The site on this chromosome partitioning protein from Alphaproteobacteria posed a problem of mixed chemistry. Its helices offered a patch of valine, leucine and isoleucine side chains, bordered by acidic residues, an arginine-bearing loop and both ends of the chain. A binder had to cover the greasy surface without burying the nearby charges unpaired.

Target sequence: MQVITIVQTKGGSGKTTTAMLLASAALNLGRRVTLIDGDVNAQLGRWRDSFELAAWESAQKPDWPESLAILSPPESVEGLLSLLEAEEARGVDLVVIDTRPGTHTDTEDFCLISDLVLIPARPVYAEWEMTHRAVLWMDDLRASIAEGERFPAVRVLVMDAGPKIIDAATREGGMAQLPKRDQDVLQEIQRLDHLDVIVPHSRILEQLGYHGPLGPAARANAKAPGGRLLADAITRQLEVAGLVLTGIDEVIPA

Starting nanobody: EVQLLESGGGEVQPGGSLRLSCAASGFTYEVLFSSWYRQAPGKQREWVSVINIRGKTEYAESVKGRFTISRDNAKNTLYLQMSSLRAEDTAVYYCAKLVSVEEGGIRGIRFYWGQGTLVTVKP

Predicted starting complex, target first:
């Protein structure tokens, strides 16, 4: 059973979207997934309810996948240990922990049990301090561990990138299209340990509460009259989710 | 193979002290959490204490201030120092470890349990 913890110092940073992307990608590979909703104000705990309440116009709405569970955060270390024992016994392949914003002692335990810690980052000047604080906090946590002791891999995941940011990160000469401040921030992120994949801005990702998991959503809309354009848009986001999971598998190989 | 072996159980008078030990073999570097549990006759197994890889400790409210969890990484041994023992502390005490293992090229987390050691506090 693999464990991924998603960390950021402030709300609205794409943690919940990252958890939903990972769940969608892993489910599409036939994996059993458990999400832990660690943020009291997060939409993750309401994802199934929002999906079940959504009124689809023409496509037949699929059932919630049996292989996807969303659990409340454990309230103690005892609760965390009990949860992990139970999920392993159920044959869960992946646990994704969506943490509350900030640097709390319960978040430390989630990180220490994880194979990978992901730090979602928007590569813009106004949000750089949040990403930098999360990285420094993980560095401090590593320094608190005796040399030679096991520590998770830590990676930045660039989220919610516009076309200019994607060009700056991926195309020669694209960096010059950015304001200097944004060039400096993107260069600082590129010096960090990061996944090679960049998640583009997407209206589909803003509407995950309506669509549910991306695999079933794409298949259901592809069957509906006039659903092809929406199914194609969802499929493109599922492909991005697959690239994120591939990037993770390269960091924590089987 | 991973093996956990508890020792140091026995009979004690109320207010007495015991030190439990848990020797681990088959792994030394991948332990994430080490914990003690106990099971009284006819009751469900309950959590007692935990120590994580950083040495951070936590305790059940019923034992807080009386029990101390510790470890010796050089000896690969977990300890539970029990003091001010009461009749309600009578149970079989189990060592448990949450570990990160690589099996068949797959890294993941697993739980391992010891066989238990009996602690009896006389009425």
């Amino acid at each position: 059973m693999q464990v991924i913890t998603i960390v950021q110092t402030k709300g609205g940073s794409g943690k919940t979207t990252t958890a939903m992307l990972l769940a969608s990608a892993a489910l599409n590979l036939g994996r059993r997934v458990t999400l832990i909703d660690g943020d009291v104000n997060a939409q993750l705990g309401r994802w199934r309810d929002s999906f079940e309440l959504a009124a689809w116009e023409s496509a037949q709405k699929p059932d919630w996948p049996e292989s996807l569970a969303i659990l409340s955060p454990p309230e103690s270390v005892e609760g965390l240990l009990s949860l992990l024992e139970a999920e392993e016994a159920r044959g869960v392949d992946l646990v994704v922990i969506d943490t509350r914003p900030g640097t709390h002692t319960d978040t430390e335990d989630f990180c220490l049990i994880s194979d990978l810690v992901l730090i979602p980052a928007r590569p813009v000047y106004a949000e750089w301090e949040m990403t930098h604080r999360a990285v420094l906090w993980m560095d401090d946590l590593r320094a608190s561990i005796a040399e030679g002791e096991r520590f998770p891999a830590v990676r930045v995941l660039v989220m919610d990138a516009g076309p200019k940011i994607i060009d700056a990160a991926t195309r020669e000469g694209g960096m010059a299209q950015l304001p200097k401040r944004d060039q400096d921030v993107l260069q600082e992120i590129q010096r960090l340990d990061h996944l090679d994949v960049i998640v583009p801005h997407s209206r589909i990702l803003e509407q995950l509460g309506y669509h549910g998991p991306l695999g079933p959503a794409a298949r259901a809309n592809a069957k509906a009259p006039g659903g092809r354009l929406l199914a194609d848009a969802i499929t493109r986001q599922l492909e991005v989710a697959g690239l994120v999971l591939t990037g993770i598998d390269e960091v924590i190989p089987a | 193979e991973v093996q956990l072996l508890e020792s140091g159980g026995g009979e004690v008078q109320p207010g007495g002290s015991l030190r439990l030990s848990c020797a681990a073999s088959g792994f030394t570097y991948e332990v994430l959490f080490s914990s003690w549990y106990r099971q009284a006759p006819g009751k469900q197994r309950e959590w007692v204490s935990v120590i994580n890889i950083r040495g951070k400790t936590e305790y059940a409210e019923s034992v807080k201030g009386r029990f101390t969890i510790s470890r010796d990484n050089a000896k690969n041994t977990l300890y539970l120092q029990m003091s001010s023992l009461r009749a309600e502390d009578t149970a079989v005490y189990y060592c448990a470890k949450l570990v990160s293992v690589e099996e068949g090229g797959i890294r993941g987390i697993r739980f391992y349990w010891g066989q238990g050691t009996l602690v009896t506090v006389k009425p």

All structures and outcomes here were computed rather than measured, so the effects are plausible predictions that remain untested. Residues are numbered sequentially along each chain, without an antibody numbering scheme. Every step mutated the parent sequence, meaning the best binder up to that point.

## Step 1: N52S and S100W

In the binder, N52 of CDR2 hydrogen-bonded to target D109, and S100 of CDR3 lay against target R150. Together, N52S and S100W were predicted to impair binding, and the parent sequence was kept. The variant had no reliable pose. Serine may have been too short to reach the aspartate, or tryptophan too large for its spot.

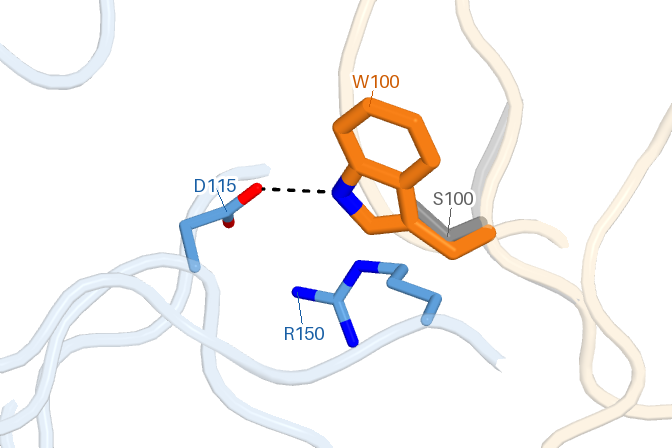
S100W near target D115 and R150, with the old side chain in gray, the new one in orange and target residues in blue. Each close-up shows one of several predicted models, with close polar atoms joined by dashes; the discussion ignores those that don't recur across predictions.

## Step 2: K56H and S100Y

K56H changed a CDR2 lysine that only grazed target T105 and D109, while S100Y replaced the serine beside target R150. The pair came out far behind in the prediction and was dropped. With no dependable placement of the nanobody, the loss of a positive charge could not be separated from the addition of a ring.

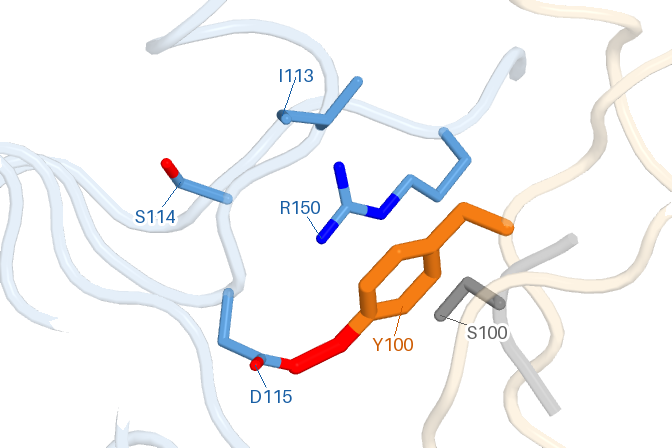
S100Y with target I113, S114, D115 and R150.

## Step 3: F33W and F111Y

Binder F33, in CDR1, rested on target V77, L81, D109 and I113. Binder F111, in CDR3, covered target L81 and E85 and made a backbone hydrogen bond to target E88. Enlarging both rings with F33W and F111Y was expected to hurt badly, so neither was retained. No convincing complex emerged; perhaps one or both positions lacked room for a bigger, more polar ring.

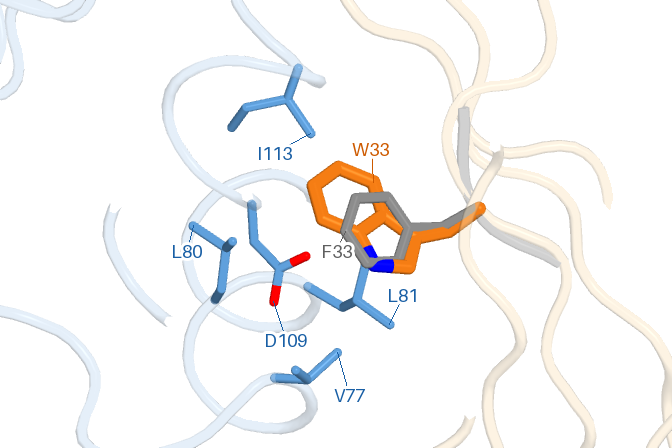
F33W, laid onto the parent's pose, among target V77, L80, L81, D109 and I113.

## Step 4: L32Y and T57I

L32Y replaced a CDR1 leucine touching target I113 and R150, and T57I altered a CDR2 residue with no consistent target contact. The prediction put this variant far behind the parent sequence, which stayed. Its binding geometry was uncertain. Tyrosine might have crowded the leucine's niche, although an effect on CDR2 was also possible.

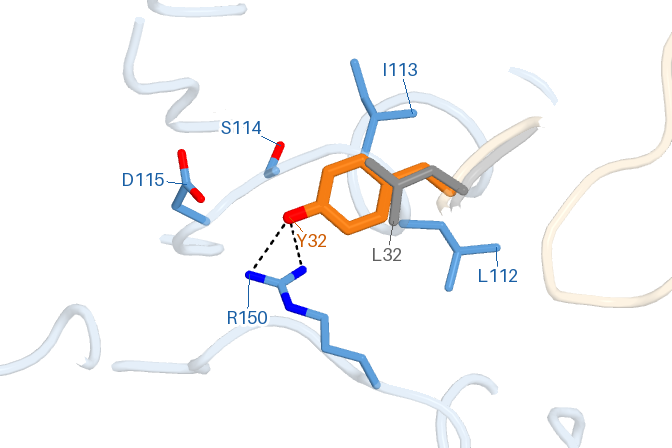
L32Y beside target L112, I113, D115 and R150.

## Step 5: S100E

S100E alone put an acid in place of the binder serine that met target R150. It was predicted to impair binding severely and was discarded. A salt bridge might have seemed likely, but the model found no trustworthy pose. Tryptophan, tyrosine and glutamate are all larger than serine, which suggested limited space, though only glutamate was tested by itself. Nearby target D115 may also have repelled the acid.

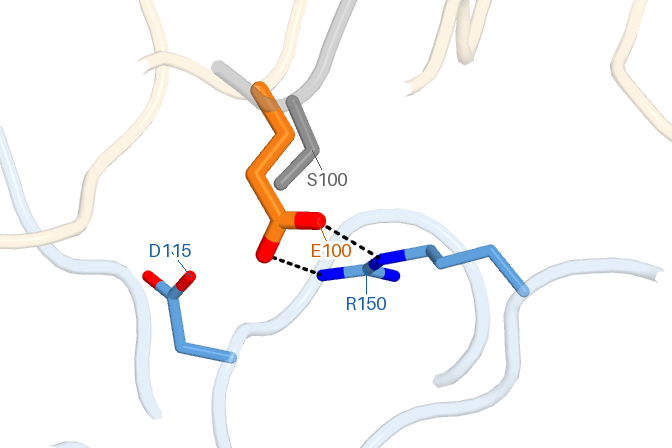
S100E with target D115 and R150.

## Step 6: E102I

The CDR3 glutamate replaced in E102I had no stable contact with the target. This mutation came out ahead in the prediction and entered the parent sequence. The isoleucine packed against target A254, the last residue of the chain. Binder R107 also gained hydrogen bonds, one through its own backbone to target Q2 and another to the backbone of target P253. Trading a charge for a nonpolar contact probably helped CDR3 settle against the target's termini.

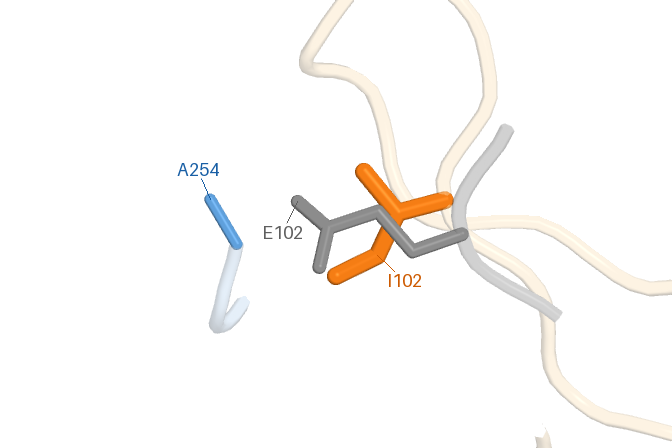
E102I next to target A254.

## Step 7: F33Y

F33Y added a hydroxyl to the CDR1 ring that sat on target V77, L81, D109 and I113. Predicted binding was essentially unchanged, and the parent sequence kept its phenylalanine. Tyrosine preserved those contacts and hydrogen-bonded to target D109, but binder N52 lost its bond to the same aspartate. Likewise, binder L98 gained contact with target L81 as binder F111 left target L84. The exchanges seemed to cancel.

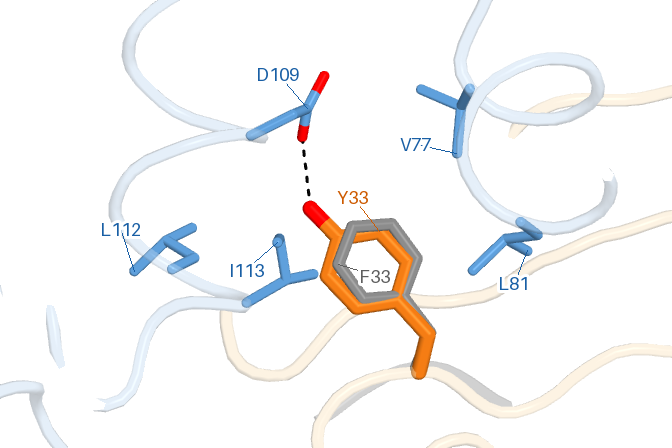
F33Y among target V77, L81, D109, L112 and I113.

## Step 8: G108E and F111W

Both mutations fell in CDR3, where G108 brushed target M1 and D115, and F111 lay across target L81, L84 and E85 with its backbone bonded to target E88. G108E with F111W was expected to hurt greatly and was not carried forward. The nanobody could not be placed with confidence. Glutamate may have strained the loop or repelled target D115, and tryptophan may have been too bulky.

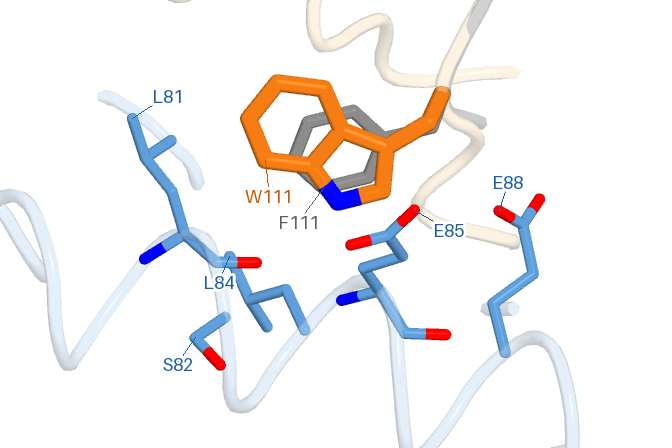
F111W, overlaid on the parent's pose, with target L81, L84, E85 and E88.

## Step 9: R107G

R107G removed the side chain of a CDR3 arginine that leaned on target P253 and hydrogen-bonded with target Q2 and the P253 backbone. The variant came out behind in the prediction, so arginine stayed. Glycine only skimmed target Q2, D115, I252 and P253. Elsewhere, binder S100 gained a hydrogen bond to target R150, while binder E30 approached the like-charged target E149. A looser hold on the termini was the likely cost.

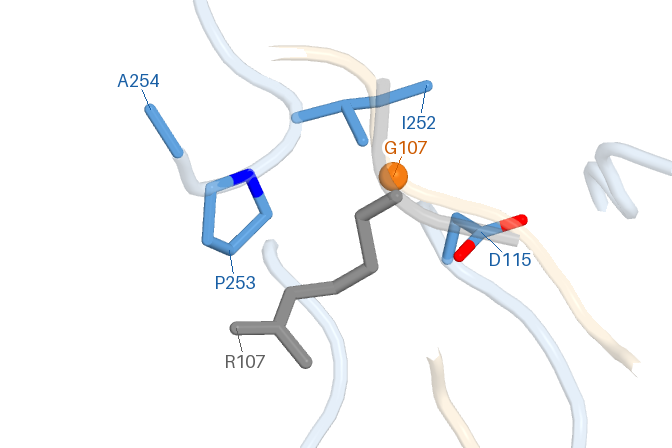
R107G near target D115, I252, P253 and A254.

## Step 10: R54T and L98M

Binder R54, in CDR2, formed a salt bridge with target E108, hydrogen-bonded to target S144 and stretched along target L112, L141 and I145. Binder L98, in CDR3, touched target I113. R54T with L98M was predicted to impair binding sharply, and the parent sequence stood.

Threonine reached only target I145, whereas methionine contacted target L81, L84 and I113. Binder E30 gained a salt bridge to target R150, but CDR3 lost contacts with target M1 and Q2. Losing the arginine's reach and charge was a plausible cause, though the methionine could have contributed.

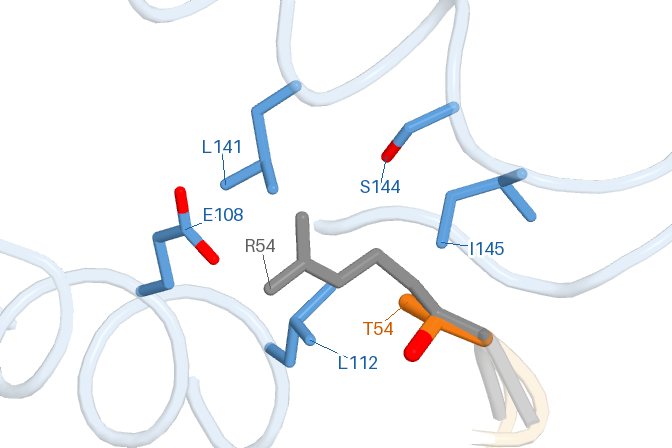
R54T with target E108, L112, L141, S144 and I145.

## Step 11: I109H

Binder I109, in CDR3, made a backbone-to-backbone hydrogen bond with target M1 and nestled against target M1, V3 and L84. I109H fell far behind in the prediction and was set aside. No reliable pose remained to inspect, but a flat, polar imidazole was probably a poor match for these nonpolar neighbours.

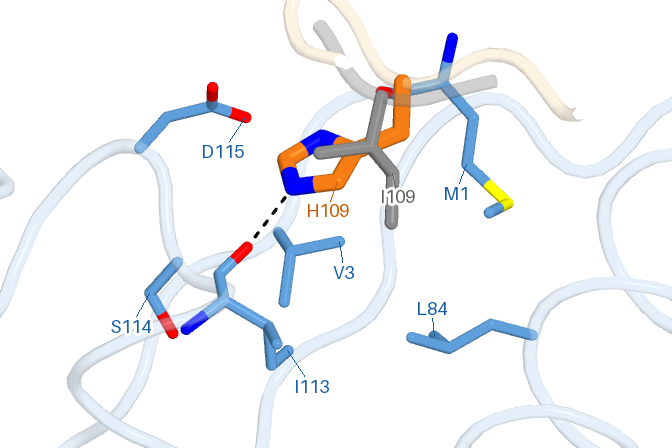
I109H among target M1, V3, L84, I113 and D115.

## Step 12: F33Y and I53P

F33Y again changed the ring over target V77, L81, D109 and I113, now with I53P at a CDR2 residue that contacted target L112, E149 and R150. The combination was predicted to improve binding, and both mutations joined the parent sequence.

Tyrosine added contact with target L112 and again took over the hydrogen bond to target D109 from binder N52. Proline made only glancing contacts, while binder L98 gained packing against target L81 and L84. Because F33Y alone had been neutral in the same parent, the gain pointed to proline, by itself or in concert with tyrosine. Its own contacts did not explain this; it may have stiffened CDR2 in a suitable shape.

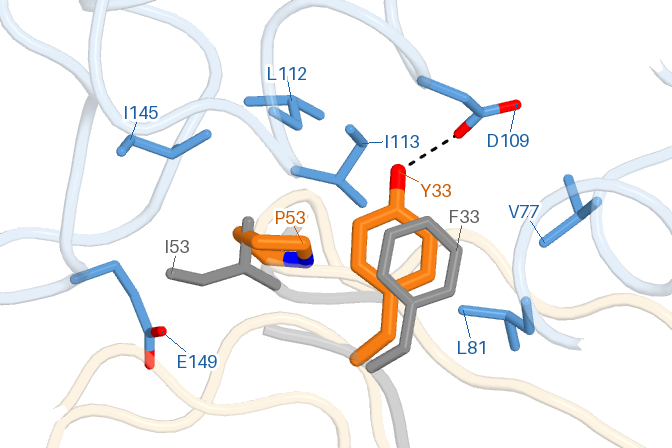
F33Y and I53P with target V77, L81, D109, L112, I113, I145 and E149.

## Step 13: R54Y and R107Y

Two binder arginines became tyrosines. R54 had paired with target E108 and touched target L112 and S144, and R107 had held target Q2, I252 and P253. The double mutation was expected to hurt substantially, and both arginines were kept. The model gave no credible arrangement of the complex. Tyrosine offers neither arginine's charge nor its flexibility, which could have mattered at either position.

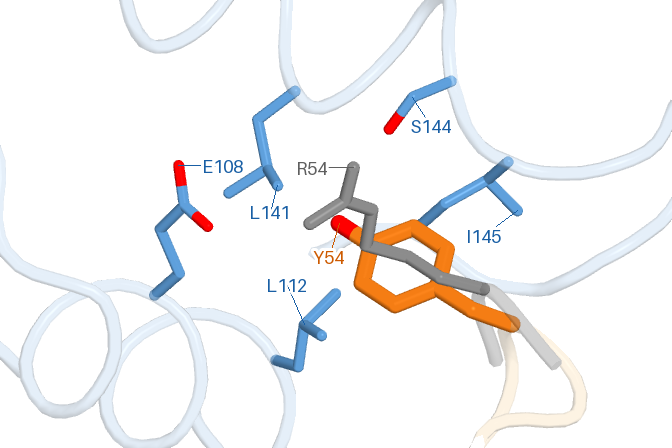
R54Y beside target E108, L112, L141, S144 and I145.

## Step 14: P53R and E58D

In CDR2, P53 lightly touched target L112, I145, A146 and E149, and E58 lay against target V77, near the like charge of target D109. P53R with E58D came out far behind in the prediction, leaving the parent sequence as it was. Without a dependable pose, the cause stayed open: the loop may have needed proline's rigidity, or the shorter acid may have fitted poorly.

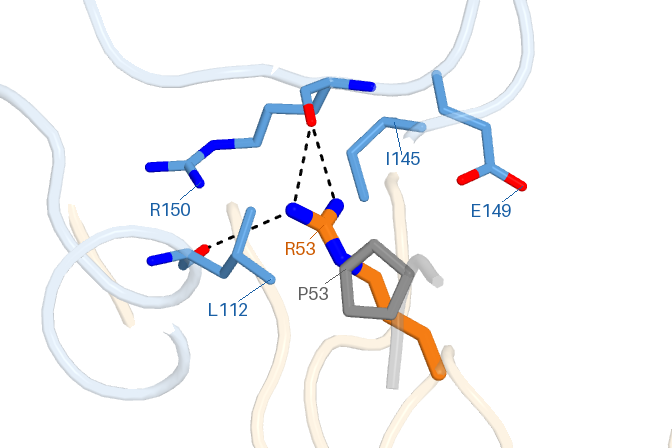
P53R near target L112, I145, E149 and R150.

## Step 15: Y33L and G55D

Y33L replaced the CDR1 tyrosine that covered target V77, L81, L112 and I113 and hydrogen-bonded to target D109. G55D changed a CDR2 glycine with no lasting target contact. This pair was expected to help and became the new parent sequence.

Leucine kept target V77, L81 and I113, and the aspartate found no steady partner. Binder Y37 gained contact with target L81, binder V50 with target E78, and binder R54 exchanged target S144 for L141. Binder E58 no longer sat close to target D109. A smaller residue at position 33 may have let the nanobody reseat, or aspartate may have reshaped CDR2; neither mutation was tested alone.

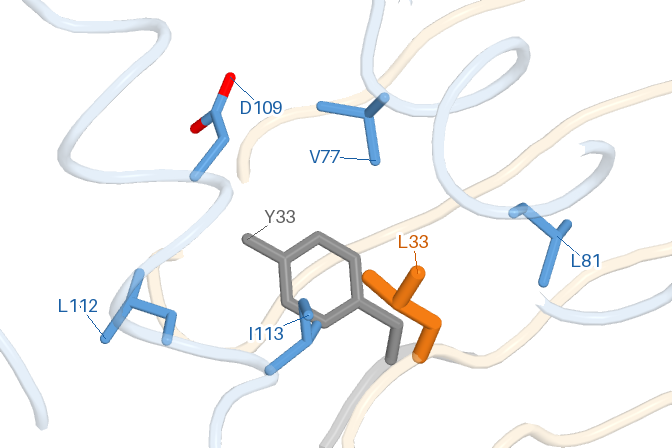
Y33L among target V77, L81, D109, L112 and I113.

## Step 16: R54F

R54F replaced the CDR2 arginine that ran along target L112, L141 and I145 and formed a salt bridge with target E108. It was predicted to impair binding heavily and was rejected. Phenylalanine still packed against target L112, L141, S144 and I145, but the salt bridge was gone. Binder N52 and P53 gained contacts, while binder L33, Y37 and V50 lost theirs with target V77, L81 and E78, respectively. Like the threonine and tyrosine variants, this suggested that the position needed its positive charge as well as packing.

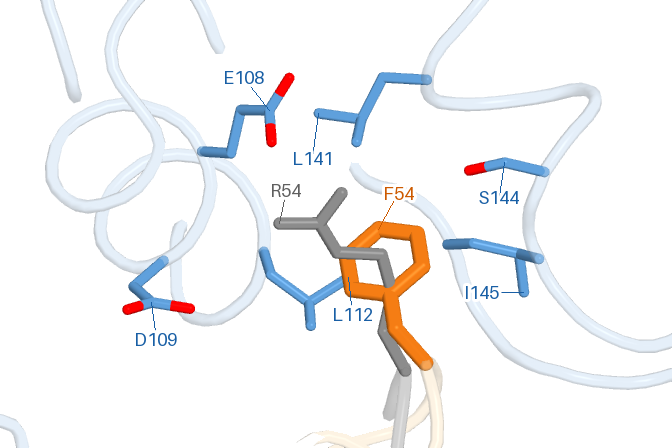
R54F with target E108, D109, L112, L141, S144 and I145.

## What the predictions favored

The best design carried F33L, I53P, G55D and E102I, and came out far ahead of the start in the prediction, with a confidently modelled interface.

Final sequence: EVQLLESGGGEVQPGGSLRLSCAASGFTYEVLLSSWYRQAPGKQREWVSVINPRDKTEYAESVKGRFTISRDNAKNTLYLQMSSLRAEDTAVYYCAKLVSVIEGGIRGIRFYWGQGTLVTVKP

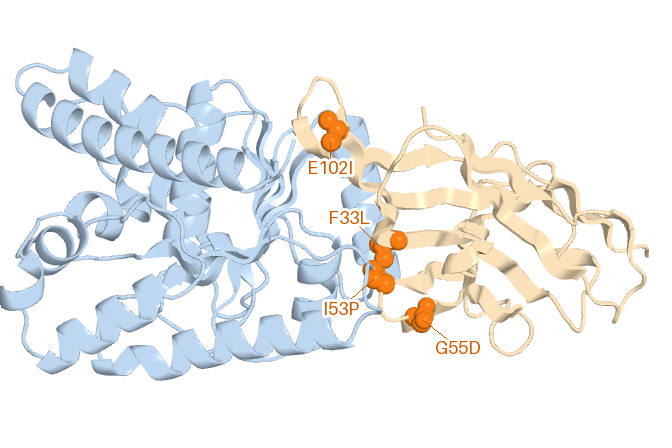
The whole final complex, with the target in pale blue, the binder in pale orange and side chains that differ from the start as orange spheres.

The predictions favored moderately sized nonpolar side chains over target V77, L81, L84 and I113, supplied by binder L32, L33, V50, L98 and F111. At the target's termini, they favored isoleucine at binder positions 102 and 109 and arginine at 107. The acidic border was met by positive charges: binder R54, K56, R71 and R110 paired with target E108, D109, E149 and E88, respectively. Of these, R54 had the strongest support, combining a salt bridge with hydrophobic packing. Proline at binder position 53 was favored despite little contact, while D55 was supported only alongside L33.

The clearest things to avoid in the binder, from single mutations, were an acid at 100, histidine at 109, glycine at 107 and an uncharged ring at 54. Bulkier aromatics at 32, 100 and 111, and tryptophan at 33, were also disfavored, but only in paired mutations, so those warnings were less certain.